Mutating a minibinder against D,D-heptose 1,7-bisphosphate phosphatase

The target was a bacterial D,D-heptose 1,7-bisphosphate phosphatase: MTQKKPAVFFDRDGVLNIDHGYVHRREDFAWMPGAIEAVKWCKDNGWLVFVITNQSGVARGFYTEQHVRDLHACMNRELKQHGTAIDAFYYCPHHISGVVEEYCVSCNCRKPGPGMIQQAIEEWPVDAGRSILIGDKASDVAAAQAAGIQGYLFPGGNLLKFVKAIITSQLKVGKCL

The starting design was a helical minibinder of 70 residues: QLSKFAEEQKKEAKEMIKKMGFKKALEKYKKELEELEKNDPNNEEKHSELYLKMYFVKKLLMEEEKKEKQ

A model of the two together, with the target as the first chain:
């Protein structure tokens, strides 16, 4: 029987990478300061690590799902070079107001809906009660709330230091795990 | 259920917001963070204080914007 583990759910744009709009190519991608170290620290301390990201650029015709998957593969190759990895990437390619018809749909996966988080919990041995989400927008916190996990707004700066402040500082009464 | 440490940071963040507003409070803490990284980069307690204050500024701003849209 696989023991459940706490998970950290990271938004991508504005949390793991600098957000300058529709980032889909490696040459436009820059890690947020401390992001690689944050993933490694979480993994080293027994957390599952997931990405959940809205990628409406697919529905808007700016890039394809393959571009998204290729960038995520590139991210994980770089993380593996630093002795870590993201356990799984979840993305939503949909937007009701897009231009690529097959992606212009209403869905449960686009944040603030909880669908990507729920899928990760279904597919992995996640202890939701000890899990957290780190995002940079209200829709991230709303998705976490809808999935029954605690969401936190990343305010900028070094992601590792923020993650440590949330998990190991005494933010809440009782010991952080 | 915030710890005493976190309650202190929240109180300080609220006082700064009252003094100069959300945007300027966040900018002030980011500048303090830059100085901390330059002058005392291994001070974990001061990093935690600043990140929690910045977090509370952003969280309270989000809550205020949500109320204004209702």
């Amino acid at each position: 029987m696989t023991q459940k583990k706490p998970a950290v759910f990271f938004d991508r744009d504005g949390v793991l990478n600098i957000d300058h709009g529709y980032v889909h190519r490696r040459e436009d991608f820059a890690w947020m300061p401390g992001a690689i170290e944050a993933v490694k620290w979480c993994k080293d301390n027994g957390w599952l690590v997931f990405v959940i990201t809205n990628q409406s650029g697919v529905a808007r015709g700016f890039y394809t799902e393959q571009h998204v998957r290729d960038l995520h593969a590139c991210m994980n190759r770089e993380l593996k070079q630093h002795g870590t990895a993201i356990d799984a990437f979840y993305y939503c390619p949909h937007h009701i107001s897009g231009v690529v018809e097959e992606y212009c749909v209403s869905c449960n996966c686009r944040k603030p809906g909880p669908g990507m988080i729920q899928q990760a919990i279904e597919e992995w041995p996640v202890d939701a009660g000890r899990s957290i989400l780190i995002g940079d927008k209200a829709s991230d916190v709303a998705a976490a709330q809808a999935a029954g996990i605690q969401g936190y707004l990343f305010p900028g700066g070094n992601l590792l230091k923020f993650v440590k402040a949330i998990i190991t500082s005494q933010l809440k009464v009782g010991k952080c795990l | 259920q915030l710890s005493k440490f976190a309650e202190e940071q929240k109180k300080e963040a609220k006082e700064m917001i009252k003094k100069m507003g959300f945007k300027k409070a966040l900018e002030k803490y980011k500048k303090e963070l830059e100085e901390l990284e330059k002058n005392d980069p291994n001070n974990e307690e001061k990093h935690s204080e600043l990140y929690l204050k910045m977090y509370f500024v952003k969280k309270l701003l989000m809550e205020e914007e949500k109320k204004e849209k209702q």

The site on the target centred on a strand carrying Tyr152 and Leu153, the loop from Phe154 to Asn158, and a helix carrying Lys161 and Phe162. The binder laid its third helix across this surface, presenting His47, Tyr51, Met54, Tyr55, Lys58 and Met62, while Glu37 reached in from its second helix.

Every verdict on binding came from a predicted interface, so structures and outcomes alike were computed rather than measured. Each design was made from, and compared with, the best one so far, called the reference.

Design 1. Note on Tyr55Gln: predicted binding went down sharply. In the reference, the binder's Tyr55 rested against target Tyr152, Leu153 and Phe162, whereas the variant could not be placed reliably on the target. Glutamine is polar and has no ring, so it probably made a poor cover for this hydrophobic patch.

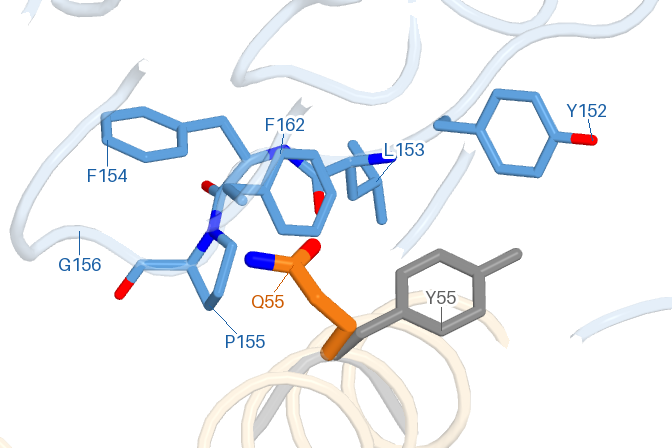
Tyr55Gln overlaid on the reference pose, with the old side chain in gray, the new one in orange, and target residues including Tyr152, Leu153 and Phe162 in blue. Only one of the repeated predictions is pictured each time, with dashes for its possible hydrogen bonds; the text counts only contacts that most of the models share.

Design 2. Computed for Gln1Tyr: much weaker binding to the target. The binder's first residue had only grazed target Lys172, yet with tyrosine there, no convincing bound arrangement emerged. So slight a contact did not explain so large a loss.

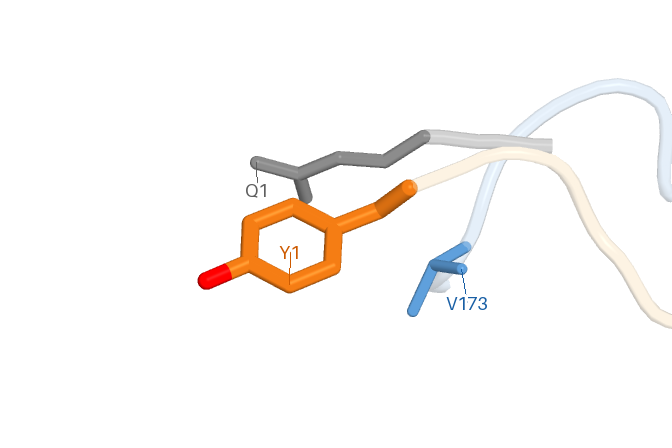
Gln1Tyr overlaid on the reference pose, near target Val173.

Design 3. Given Lys30Asp, the model expected greatly diminished binding. Lys30, on the binder's second helix, had just brushed target Pro155, and the variant's position on the target was uncertain. Reversing the charge may have disturbed the binder itself, but the contacts offered no clear cause.

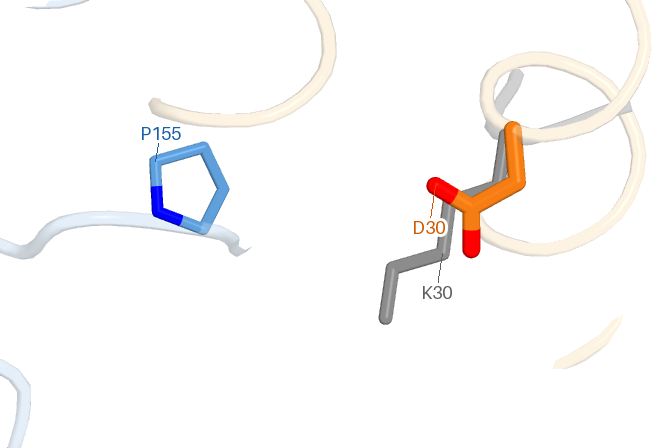
Lys30Asp beside target Pro155.

Design 4. With Met54Ile, the binder's predicted hold on the target loosened greatly. Met54 had leaned on Pro155 in the target's loop, and the variant had no dependable placement. Both side chains are hydrophobic, so shape may have mattered: isoleucine branches near the backbone and lacks methionine's flexible reach.

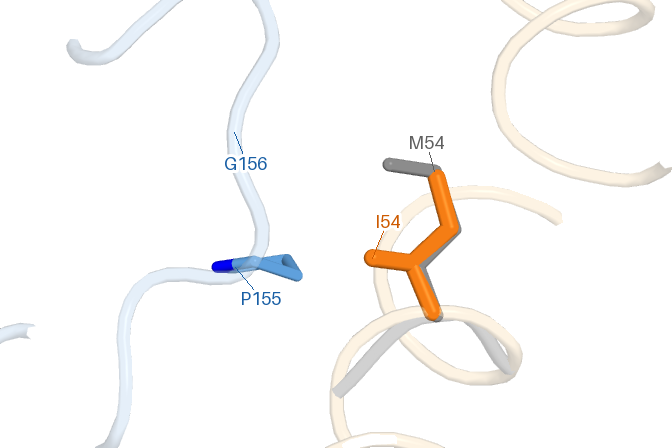
Met54Ile overlaid on the reference pose, with target Pro155 and Gly156.

Design 5. The modelled interaction between the target and the His47Trp variant suffered badly. The binder's His47 had lain against target Lys161 and hydrogen-bonded to it; with tryptophan, the model settled on no clear complex. The larger ring lacks histidine's acceptor nitrogen and may also have crowded the lysine. The starting design remained the reference.

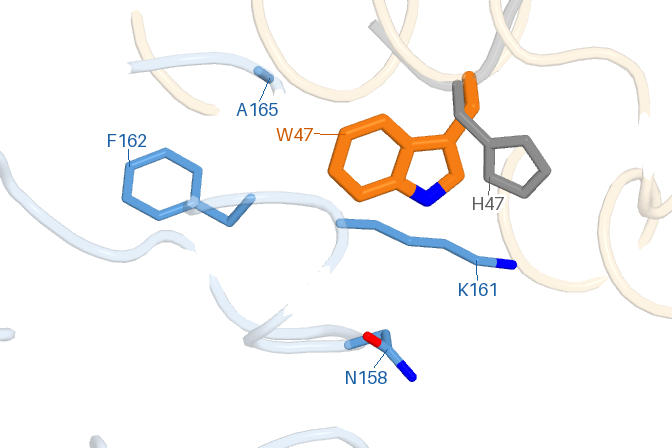
His47Trp overlaid on the reference pose, with target Asn158, Lys161, Phe162 and Ala165.

Design 6. Note on Leu2Phe: predicted binding went up. Leucine, in the binder's N-terminal loop, had hardly reached target Lys172, whereas phenylalanine settled against target Tyr152. Binder Ser3 also gained a backbone-to-backbone hydrogen bond with target Ser169, and binder Leu52 came to rest on that same serine. The aromatic contact plausibly anchored a loose end of the chain. This design became the reference.

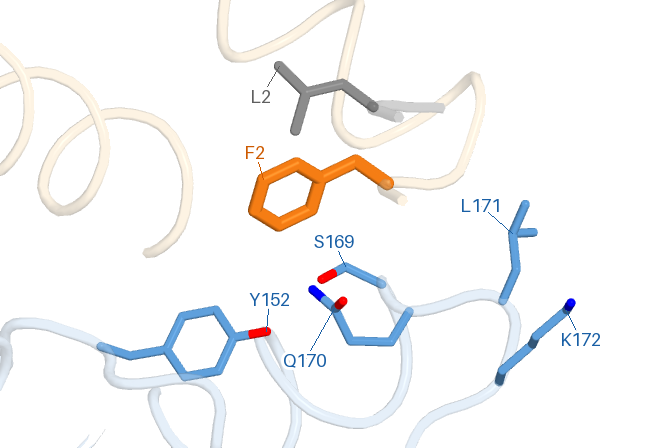
Leu2Phe with target Tyr152 and the stretch from Ser169 to Lys172.

Design 7. Computed for Lys59Tyr: tighter binding to the target. Old and new side chains alike only skimmed target Leu153 from the binder's third helix, but nearby binder Met62 gained a contact with target Val141. The benefit may therefore have been indirect, through a small adjustment in how the helix sat. The mutation joined Leu2Phe in the reference.

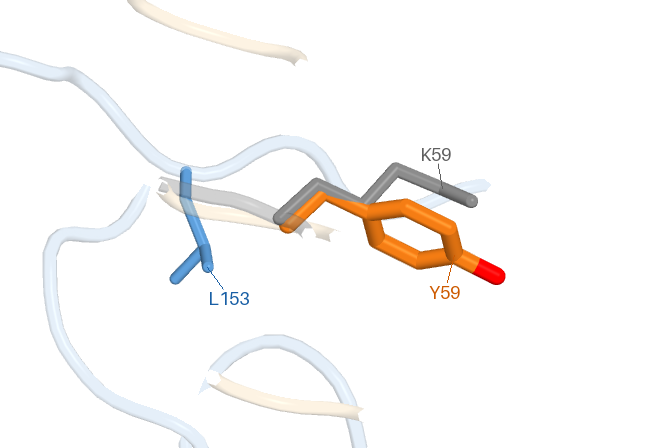
Lys59Tyr beside target Leu153.

Design 8. Given Tyr55Trp, the model expected severely diminished binding. Tryptophan kept all of tyrosine's target partners, which by now were Tyr152, Leu153, Phe162 and Ile166, but binder Phe2 lost its contact with Tyr152. The bulkier ring seemed to fit at its neighbour's expense, which illustrated why contacts beyond the mutated residue deserve a look. Tyr55 stayed.

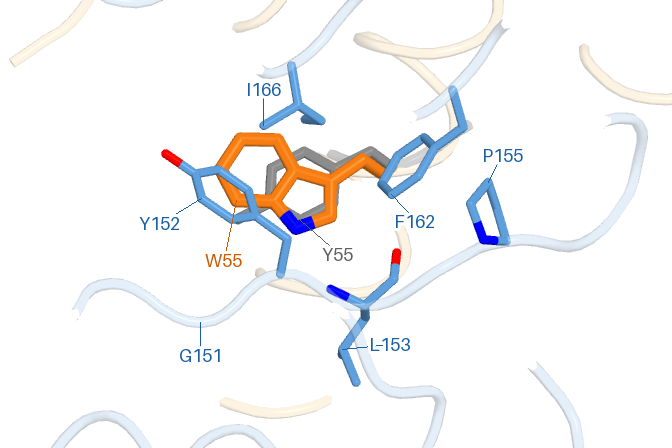
Tyr55Trp among target Tyr152, Leu153, Phe162 and Ile166.

Design 9. With Tyr51Arg, the binder's computed hold loosened greatly. Tyr51 had nestled against target Gly157, Asn158, Lys161 and Phe162 and hydrogen-bonded to the backbone of Asn158. The variant gave no trustworthy complex. Losing the ring probably spoiled this close fit, and a positive charge beside target Lys161 may have added to the cost.

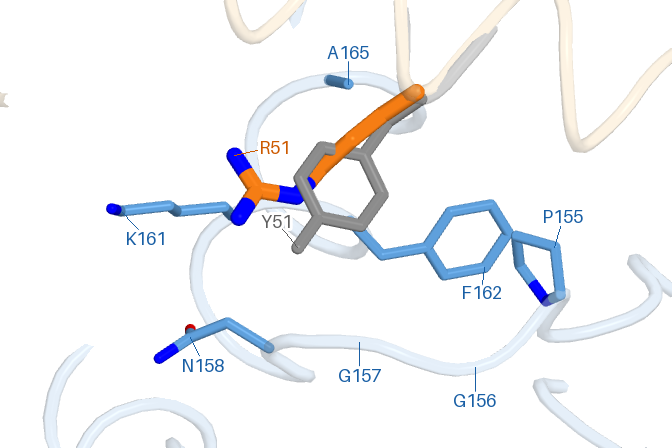
Tyr51Arg overlaid on the reference pose, with target Gly157, Asn158, Lys161 and Phe162.

Design 10. The predicted interaction between the target and the Met62Lys variant suffered heavily. Methionine had touched target Ala138, Val141 and Leu153. Lysine kept Ala138 and Leu153 but lost Val141, and binder Tyr55 parted from Leu153. A charged tip probably suited this nonpolar patch poorly, despite the similar length of the side chain.

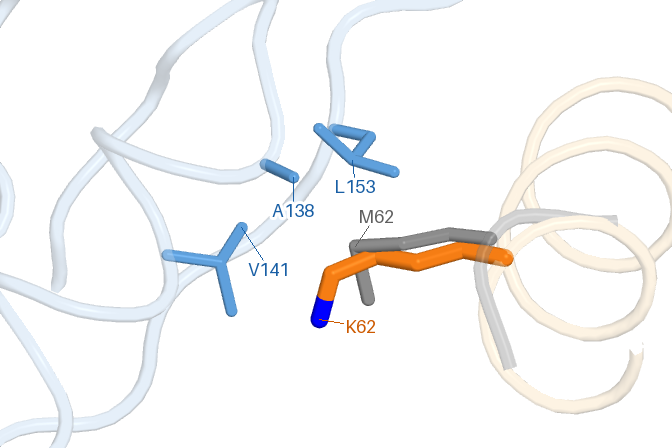
Met62Lys with target Ala138, Val141 and Leu153.

Design 11. Note on Glu37Asp: modelled binding went down steeply. The binder's Glu37 had formed a salt bridge with target Lys161, and the variant could not be positioned with any certainty. Aspartate keeps the charge but is one carbon shorter, which suggested that reach mattered here.

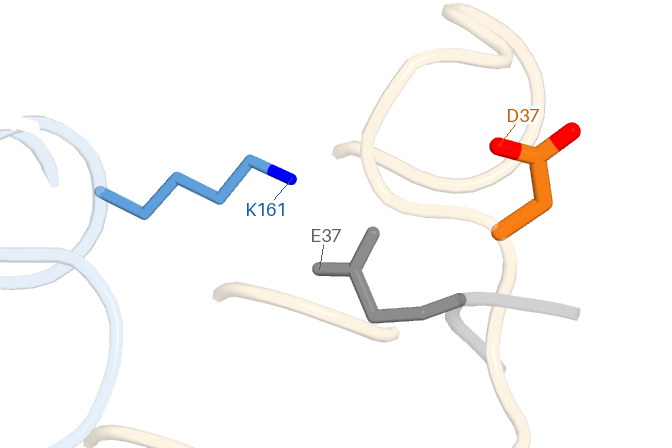
Glu37Asp overlaid on the reference pose, with target Lys161.

Design 12. Computed for Tyr55Ile: far weaker binding to the target. Isoleucine still met target Phe162 and Ile166 but gave up Tyr152 and Leu153, and binder Leu52 lost target Ala165. A new hydrogen bond from the backbone of binder Pro41 to target Lys161, and a contact between binder Tyr51 and target Pro155, did not compensate. Isoleucine was apparently too short to bridge the target's helix and strand.

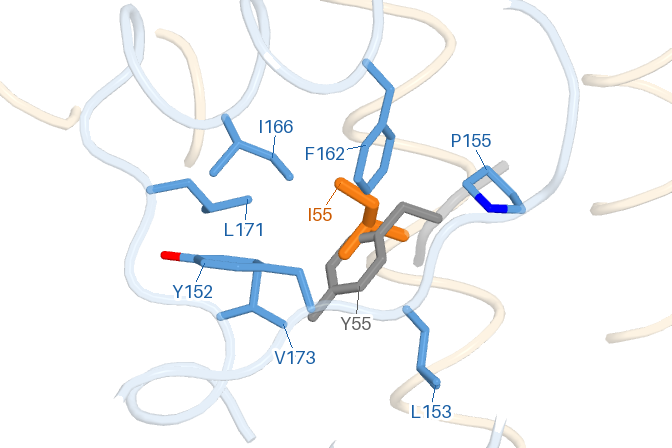
Tyr55Ile among target Tyr152, Leu153, Phe162 and Ile166.

Design 13. Given Tyr59Phe, the model expected essentially unaltered binding. Phenylalanine, like tyrosine, made only glancing contact with target Leu153, so the hydroxyl appeared to contribute little. The reference kept Tyr59.

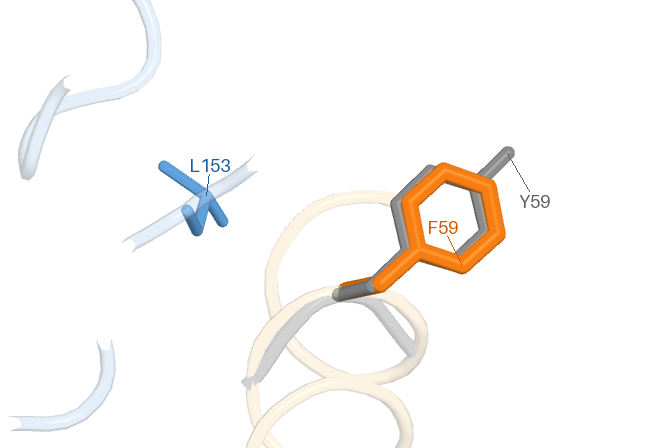
Tyr59Phe beside target Leu153.

Design 14. With Met62Ile, the binder's predicted hold loosened. Isoleucine retained target Ala138 and Leu153 but, like lysine, missed Val141. Its penalty was smaller than lysine's, consistent with a position that needed both nonpolar character and length.

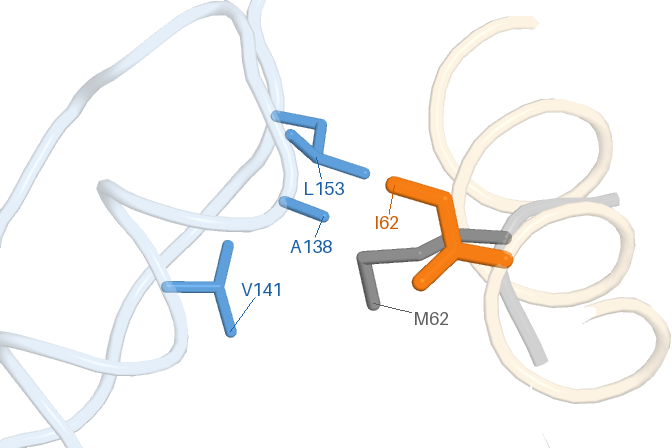
Met62Ile with target Ala138, Val141 and Leu153.

Design 15. The computed interaction between the target and the Tyr51Thr variant suffered greatly, and no reliable bound structure emerged. Threonine has a hydroxyl too, but it probably could neither reach the backbone of target Asn158 nor replace the ring's broad contact with Gly157, Lys161 and Phe162. The reference was unchanged.

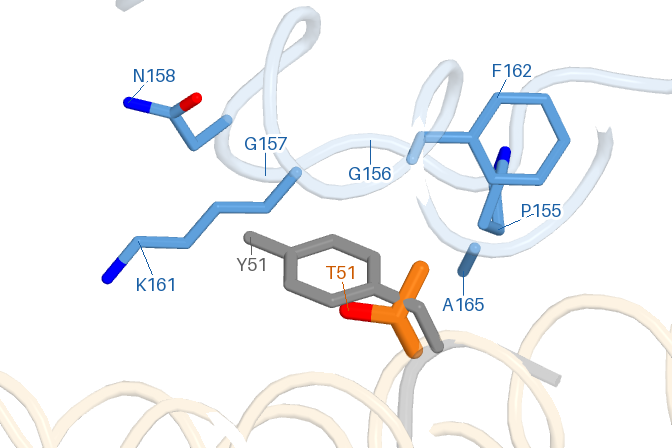
Tyr51Thr overlaid on the reference pose, with target Gly157, Asn158, Lys161 and Phe162.

The best overall was design 7, carrying Leu2Phe and Lys59Tyr. Its interface was modelled with confidence, and its predicted binding was far better than that of the start. Its sequence was: QFSKFAEEQKKEAKEMIKKMGFKKALEKYKKELEELEKNDPNNEEKHSELYLKMYFVKYLLMEEEKKEKQ

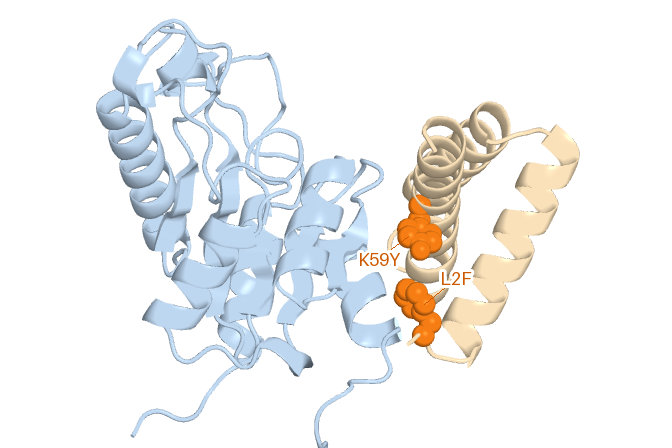
The whole final complex, with the target in pale blue, the binder in pale orange, and the binder's Phe2 and Tyr59 side chains as orange spheres.

Against this target, the predictions favored an interface built on the binder's third helix, with tyrosine at 51 to fit the target's loop and bond to its backbone, and tyrosine at 55 to span the hydrophobic patch between strand and helix. They preferred long, flexible, nonpolar methionine at 54, against target Pro155, and at 62, against target Ala138, Val141 and Leu153. Of the residues tried, glutamate at 37 and histidine at 47 best served target Lys161.

The predicted gains lay at the margins: phenylalanine at binder position 2 to meet target Tyr152, and an aromatic ring at 59, with or without a hydroxyl. The predictions argued against shortening or enlarging the central side chains, even conservatively, and against placing a positive charge at 51 or 62. They also disfavored tyrosine at 1 and aspartate at 30, so a position with little contact was not necessarily free to change.